User: How can a small protein grip a site made mostly of loops, where greasy side chains lie among charges and exposed backbone groups? The target is a CMP/dCMP-type deaminase domain-containing protein from Actinomycetes, and the design is a 63-residue minibinder.

Target sequence: MSDLEHLSLAVELAYRCPPSASAFSVGAVLARPDGPVLARGFSRGEQPQDHAEEVALRHAPGDLDGVTVYSSLEPCGRRASRPRTCAELIVAAGIRRVVYAWEEPSLFVEGRGAEVLRAAGVEVLVVDSLAARARAANAHLLTD

Starting binder: QPERGGFTRAQRERIRQRIIRNLIARLRRLIASGASRRKIRAAIDQIIAAVRPEAHPQDLPDV

In silico complex, binder last:
């Protein structure tokens, strides 16, 4: 699977999140380039405050060398609910590459996930062609 | 105004206000239904967090 195919899977996982009238729905996939899906997660998937990326990391294999994180939304760079952000978890896991579809819109806090990742030497790529589909998983919060 | 995440600043403020209104409506329903003190406190804490600069949209639970 290509980056586009892995990111498309992550975006479609956002549609599997438990419904929310306040919180964004996000999906995430871990895979190597042209490799199989190694782990996956989605928002609120196991615990009420779960972020997609941390669920995917929870189920990841022990060897993450060469693994990319694919997320429908820019990983969080600031977080109130838990001590470590998803950007920090990705860096701590030794992951060196992140691909996401939709830039975090900074509704409350300034979104800085990509900035945190790049400062730690992680390659960050944005695939804007999937942004509209990622936003559509959250249309009930975004449109009116 | 500069866009972020596909929205202008004005659009983001309207979305933010909608989310805060949804959290307040949830709090009112919890109180009306006789929810536990713990659940009501958690809902209040979510509203407080939403008006602070550290809130992330994935963190705002909905019951």
């Amino acid at each position: 699977m290509s980056d586009l195919e892995h990111l498309s899977l992550a975006v479609e996982l956002a549609y599997r999140c438990p419904p929310s009238a306040s919180a964004f729905s996000v999906g995430a996939v871990l895979a190597r380039p042209d490799g199989p899906v190694l782990a996956r997660g989605f928002s609120r998937g196991e615990q009420p405050q779960d972020h997609a990326e941390e669920v995917a990391l929870r189920h990841a294999p022990g060897d993450l060398d060469g693994v990319t994180v694919y997320s429908s939304l820019e990983p969080c760079g600031r977080r109130a609910s838990r001590p470590r952000t998803c950007a920090e978890l990705i860096v701590a896991a030794g992951i060196r590459r992140v691909v996401y579809a939709w830039e975090e819109p900074s509704l409350f806090v300034e979104g800085r996930g990509a900035e945190v990742l790049r400062a730690a030497g992680v390659e960050v790529l944005v695939v804007d062609s999937l942004a509209a589909r990622a936003r559509a998983a959250n249309a009930h919060l975004l449109t009116d | 105004q500069p866009e972020r995440g596909g929205f202008t600043r004005a659009q983001r403020e309207r979305i933010r206000q909608r989310i805060i209104r949804n959290l307040i409506a949830r709090l009112r329903r919890l109180i009306a239904s006789g929810a536990s003190r713990r659940k009501i406190r958690a809902a209040i804490d979510q509203i407080i967090a939403a008006v602070r600069p550290e809130a992330h949209p994935q963190d705002l639970p909905d019951v």

Advisor: It has to cover the nonpolar patches while giving polar groups partners in place of water. All structures here are computed, so every effect on binding is a prediction, not a measurement. The binder's first helix lies across target Leu107, Phe108 and Leu142. Its N-terminal loop meets the stretch around target Glu103, and its C-terminal loop reaches target Phe24, His51 and Arg79.

User: What happens in a trial of I20L, in the first helix?

Advisor: The mutation is predicted to be neutral. Isoleucine and leucine both rest against target Phe108, suggesting that either branching pattern can cover this part of the ring. The starting design remains the running best.

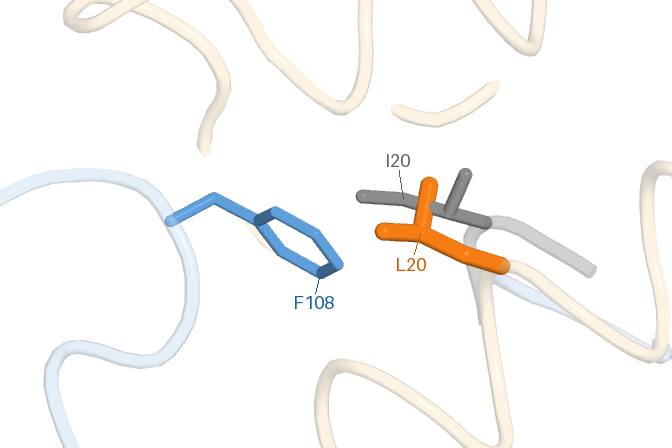
I20L beside target Phe108, with the old side chain in gray, the new one in orange and the target in blue. Throughout, dashed lines are the polar contacts of just the one model drawn; a bond that most other predictions lack is treated as absent in the text.

User: What about R12W, in the same helix?

Advisor: It is predicted to be severely damaging and is dropped. Binder Arg12 hydrogen-bonds to the backbone of target Pro105 and lies along Pro105 and Leu107. The tryptophan cannot be placed reliably, so its contacts are unknown, but losing that slender hydrogen-bond donor is a plausible cost.

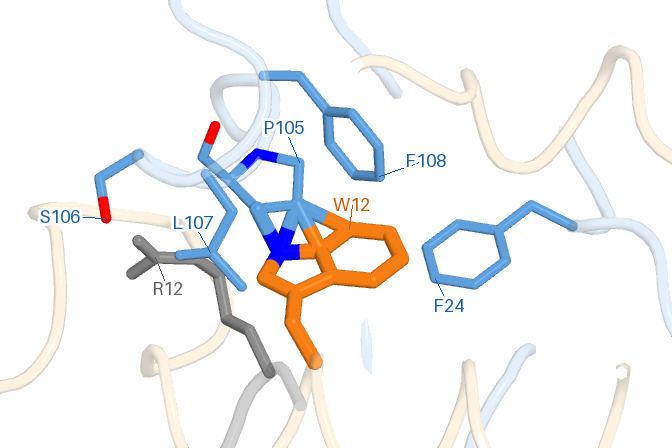
R12W with target Pro105, Leu107 and Phe108.

User: How does L60F, in the C-terminal loop, fare?

Advisor: It is predicted to boost binding and becomes the running best. Binder Leu60 touches target Ser22, Ala23 and Phe108, whereas Phe60 has no consistent partner in this model. Elsewhere, binder Arg16 gains contact with target Leu107, and binder Arg26 hydrogen-bonds to target Ser22. The benefit may be indirect, since the ring's own contacts do not explain it.

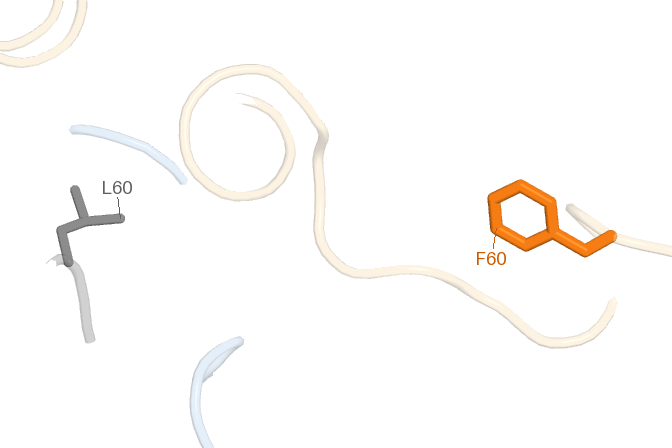
L60F, with the old binder laid onto the new pose and no target residue near enough to draw.

User: And P53G, earlier in that loop?

Advisor: This is predicted to be beneficial, making L60F/P53G the running best. The proline only grazes target Val109, and the glycine just brushes Phe108 and Val109. However, binder Arg18, Gln58 and Phe60 gain contact with target Leu141, Phe24 and Ala23, respectively. A freer backbone may let the loop settle against the target.

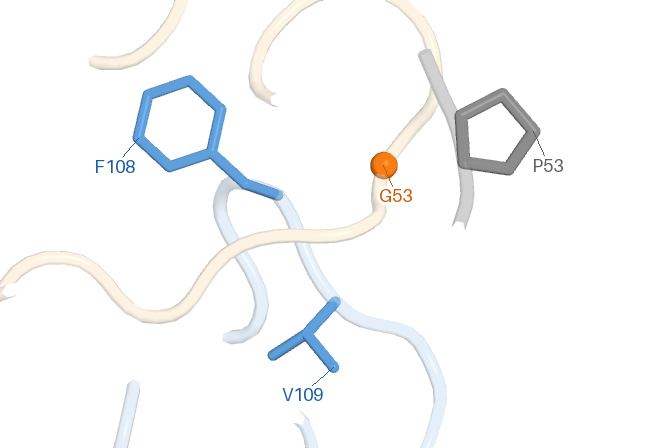
P53G near target Phe108 and Val109.

User: What does P57W do in the same loop?

Advisor: It is predicted to diminish binding sharply and is not kept. Binder Pro57 touches target Phe24 and Glu104 and makes a backbone-to-backbone hydrogen bond with Phe24. Tryptophan reaches target Phe24, Leu107 and Leu141, but that bond disappears, as does the one from binder Gln58 to target Ala52. The bulky ring seems to pull the loop out of register.

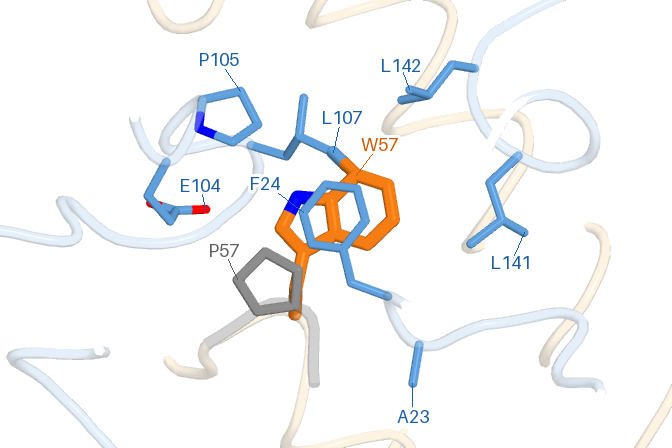
P57W among target Phe24, Glu104, Leu107 and Leu141.

User: And Q58S, next door?

Advisor: The variant is predicted to bind worse, so glutamine stays. Binder Gln58 fits against target Phe24, Val26 and His51 and hydrogen-bonds to Ser43 and the Ala52 backbone. Serine retains only the His51 contact. Although polar, it is probably too short to reach the same partners.

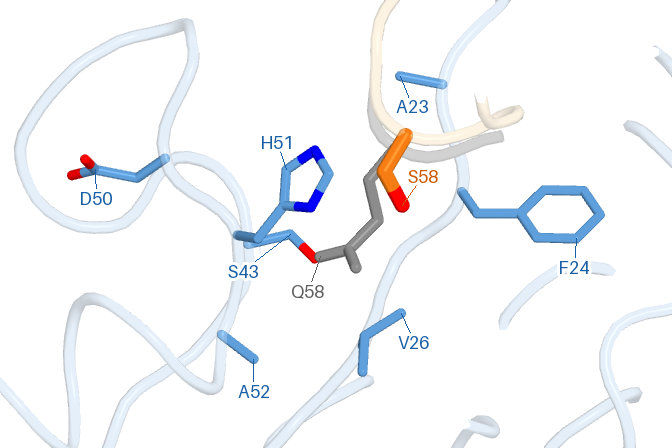
Q58S with target Phe24, Val26, Ser43, His51 and Ala52.

User: Back in the first helix, what comes of R16I?

Advisor: It is predicted to be tolerated, leaving the running best unchanged. Here binder Arg16 leans on target Phe108 and hydrogen-bonds to the Leu107 backbone. Isoleucine gives up the bond but touches both residues, so nonpolar contact may make up the difference.

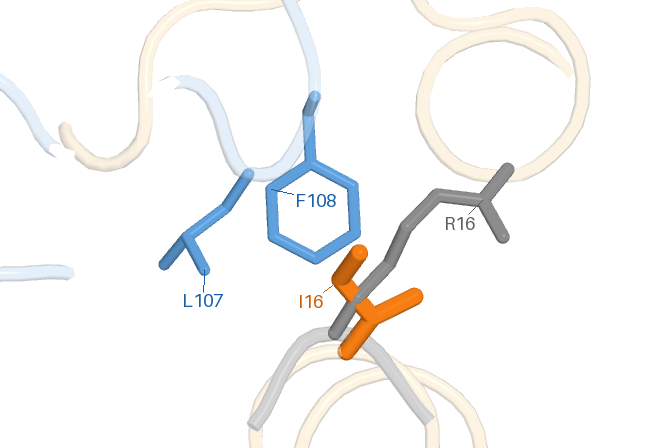
R16I beside target Leu107 and Phe108.

User: What is the outcome of F60W, in the C-terminal loop?

Advisor: This mutation is predicted to be strongly deleterious and is discarded. In the running best, binder Phe60 now sits against target Ser22, Ala23 and Phe108, with its backbone hydrogen-bonded to Ser22. Tryptophan keeps those neighbors and bonds to the Ser22 backbone, but binder Gln58, Asp59 and Pro61 lose their packing with target Phe24, Ala80 and Arg44, respectively. Accommodating the larger ring may displace the rest of the loop.

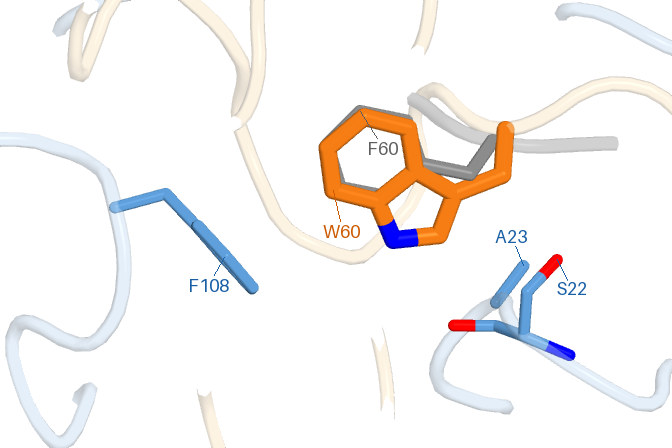
F60W with target Ser22, Ala23 and Phe108.

User: And F60T?

Advisor: It is predicted to bind far worse, so Phe60 stays. Threonine leaves target Ser22, Ala23 and Phe108 for Arg44 and Pro48. Binder Arg26 also loses its hydrogen bond to target Ser22, although binder Gln58 gains one to target Glu53. A small polar side chain apparently cannot hold the ring's place.

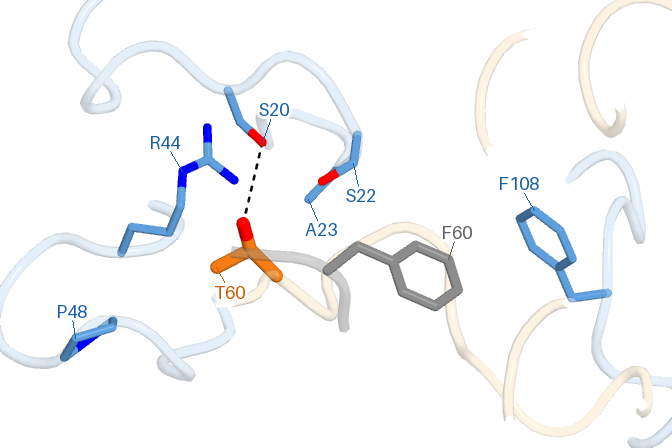
F60T with target Ser22, Ala23, Arg44, Pro48 and Phe108.

User: What about F60L, which restores the original residue?

Advisor: The reversal is predicted to diminish binding and is not adopted. Leucine holds none of phenylalanine's contacts steadily, and binder Gln58 and Asp59 lose their packing with target Phe24 and Ala80. Phenylalanine is thus favored over leucine with either proline or glycine at binder position 53, perhaps because its size and flat shape suit this loop.

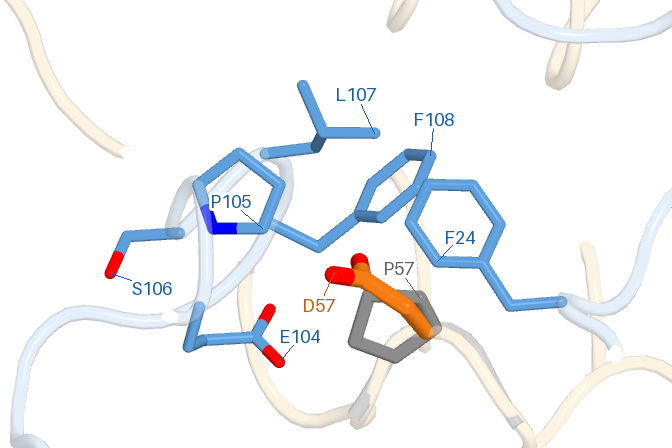
F60L, with the old binder laid onto the new pose, near target Gln49, Ala80 and Ser81.

User: What does a trial of P57D show, in that loop?

Advisor: It is predicted to be damaging, and proline is retained. Aspartate preserves the backbone hydrogen bond and contact with target Phe24 and touches Leu107, but it puts a negative charge near target Glu104, where proline offers an uncharged surface. Repulsion is a likely cost, and both replacements here also give up proline's rigidity.

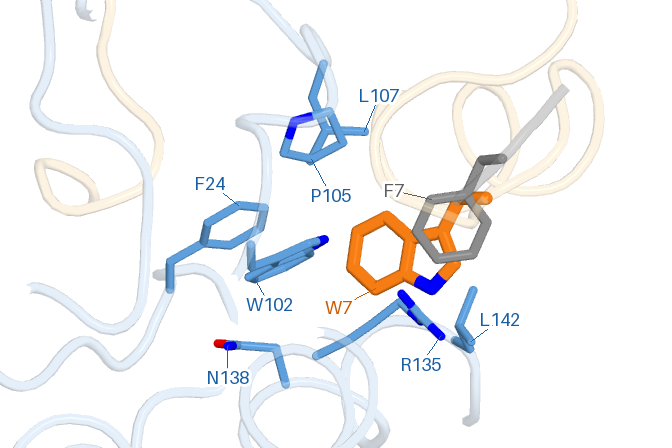
P57D with target Phe24, Glu104 and Leu107.

User: How about F7W, in the N-terminal loop?

Advisor: It is predicted to be highly deleterious and is set aside. Binder Phe7 lies against target Arg135 and Leu142, and tryptophan adds Phe24, Trp102, Pro105 and Leu107. Meanwhile, binder Gly5 loses its backbone hydrogen bond to target Glu103, and binder Arg18 loses its salt bridge to target Asp144. The extra surface seems to come at the expense of polar pairings.

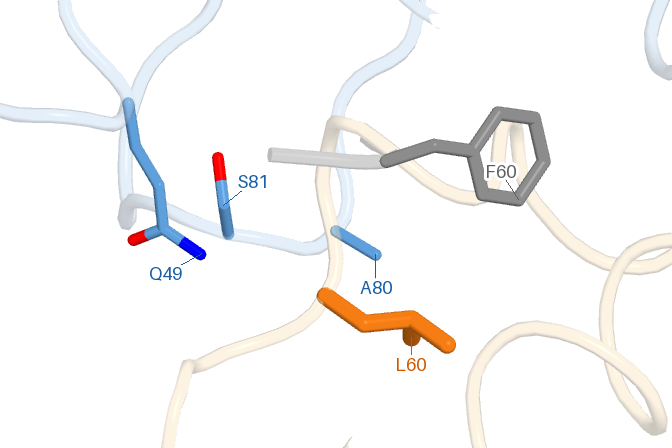
F7W among target Trp102, Pro105, Arg135 and Leu142.

User: What follows from P61G, near the C-terminus?

Advisor: It is predicted to be advantageous, and L60F/P53G/P61G becomes the running best. Proline rests on target Arg44 and Pro48. With glycine there, the backbones of binder Gly61 and Asp62 hydrogen-bond to target Gln49 instead, though binder Gln58 loses touch with target Phe24. Added flexibility probably lets the tail turn toward its new partner.

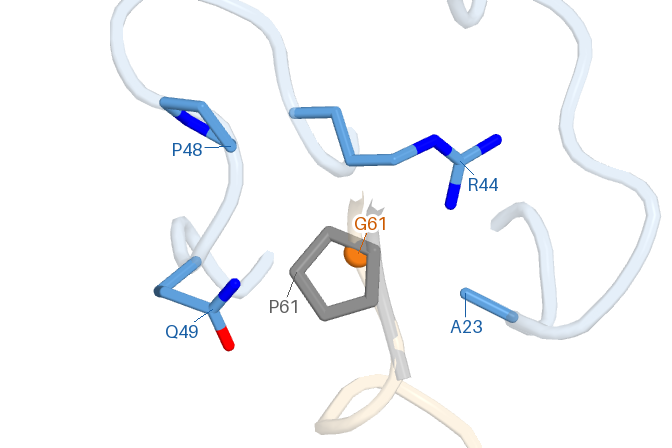
P61G with target Arg44, Pro48 and Gln49.

User: And the adjacent D62A?

Advisor: That mutation is predicted to be neutral and is not carried forward. Both residues hydrogen-bond to target Gln49 through their backbone, which suggests that the carboxylate contributes little here.

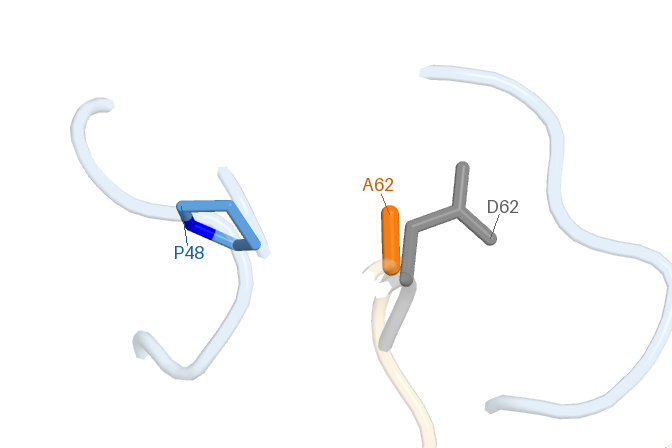
D62A near target Pro48.

User: What does A50N do in the second helix?

Advisor: It is predicted to diminish binding greatly, so alanine stays. Both side chains touch target Phe108, but with asparagine, binder Phe60 shifts from target Ser22 and Ala23 to Ala80 and Ser81. A larger, polar amide may fit poorly beside the target's ring and disturb the binder's loop.

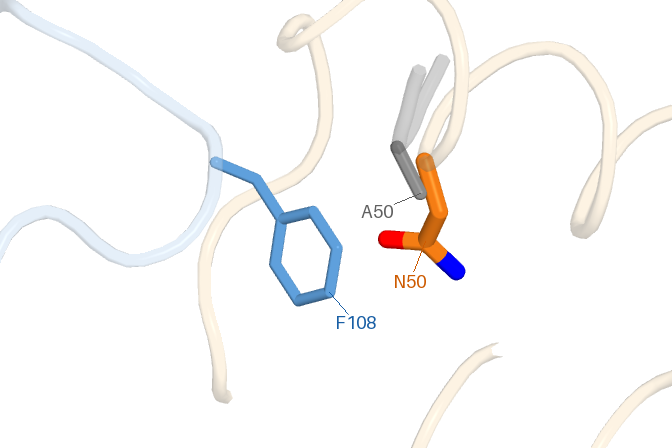
A50N beside target Phe108.

User: And N22F, in the first helix?

Advisor: This variant is predicted to bind worse and is dropped. Binder Asn22 hydrogen-bonds to the backbone of target Ala21. Phenylalanine covers target Ala21 and Ser22 but cannot make that bond, and binder Ile19 and Leu23 lose contact with target Ser22. The spot appears to suit a compact hydrogen-bond donor.

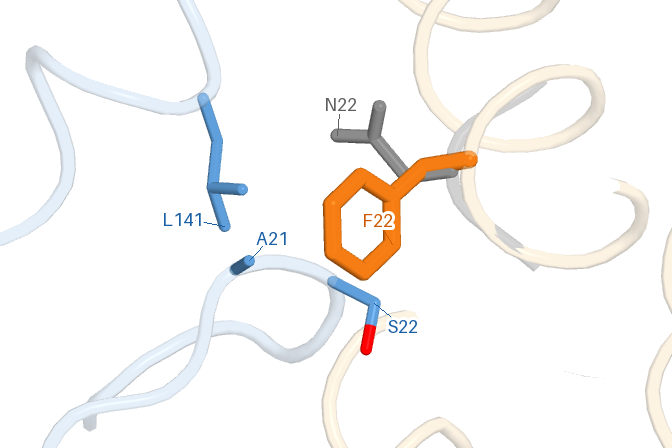
N22F with target Ala21, Ser22 and Leu141.

User: How does F7L fare in the N-terminal loop?

Advisor: It is predicted to be tolerated, and the running best stands. Leucine trades phenylalanine's contacts with target Arg135 and Leu142 for contact with Pro105. Taken with F7W, this suggests room for a moderate hydrophobic side chain, with a limit on bulk.

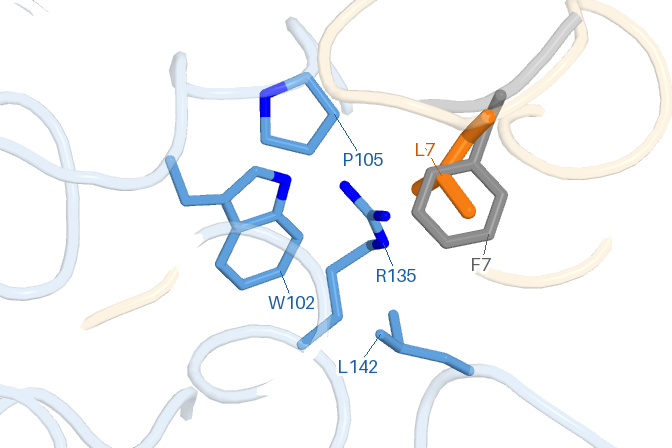
F7L with target Trp102, Pro105, Arg135 and Leu142.

User: Which design is best overall?

Advisor: It is L60F/P53G/P61G, which is predicted to bind far better than the starting design and has a confidently modeled interface.

Final sequence: QPERGGFTRAQRERIRQRIIRNLIARLRRLIASGASRRKIRAAIDQIIAAVRGEAHPQDFGDV

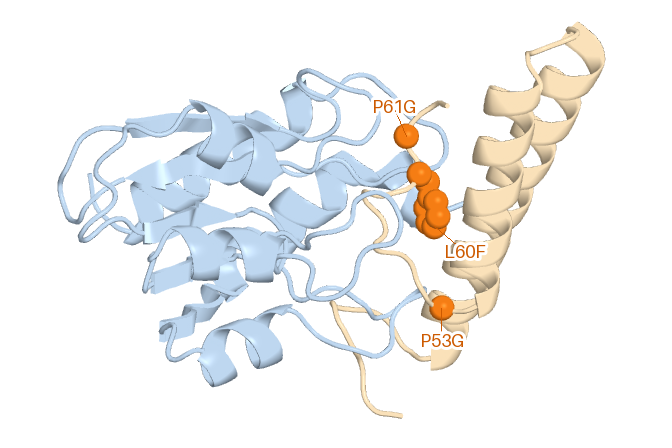
The final complex, with the target pale blue, the binder pale orange and the side chains that differ from the start as orange spheres.

User: What does this target want from a binder?

Advisor: The predictions favor nonpolar cover for target Leu107 and Phe108, surrounded by well-placed polar groups. Binder Ile15, Ile19, Ile20 and a small Ala50 supply that cover, while Arg12 and Asn22 bond to the target's backbone. Binder Arg4 and Gly5 add hydrogen bonds, and binder Arg18 and Asp59 pair with target Asp144 and Arg79. No trial tests positions 4, 5, 15, 18, 19 or 59, so their roles rest on modeled contacts alone.

In the binder's C-terminal loop, the predictions favor glycine at 53 and 61, proline at 57, glutamine's long amide at 58 and phenylalanine at 60. There is latitude for leucine at 7 or 20, isoleucine at 16 and alanine at 62.

They disfavor tryptophan at binder positions 7, 12, 57 and 60, a negative charge beside target Glu104, asparagine at 50, phenylalanine at 22 and smaller side chains at 58 or 60. A residue that touches more of the target can still lower predicted binding, so each mutation is best judged together with what its neighbors gain or lose.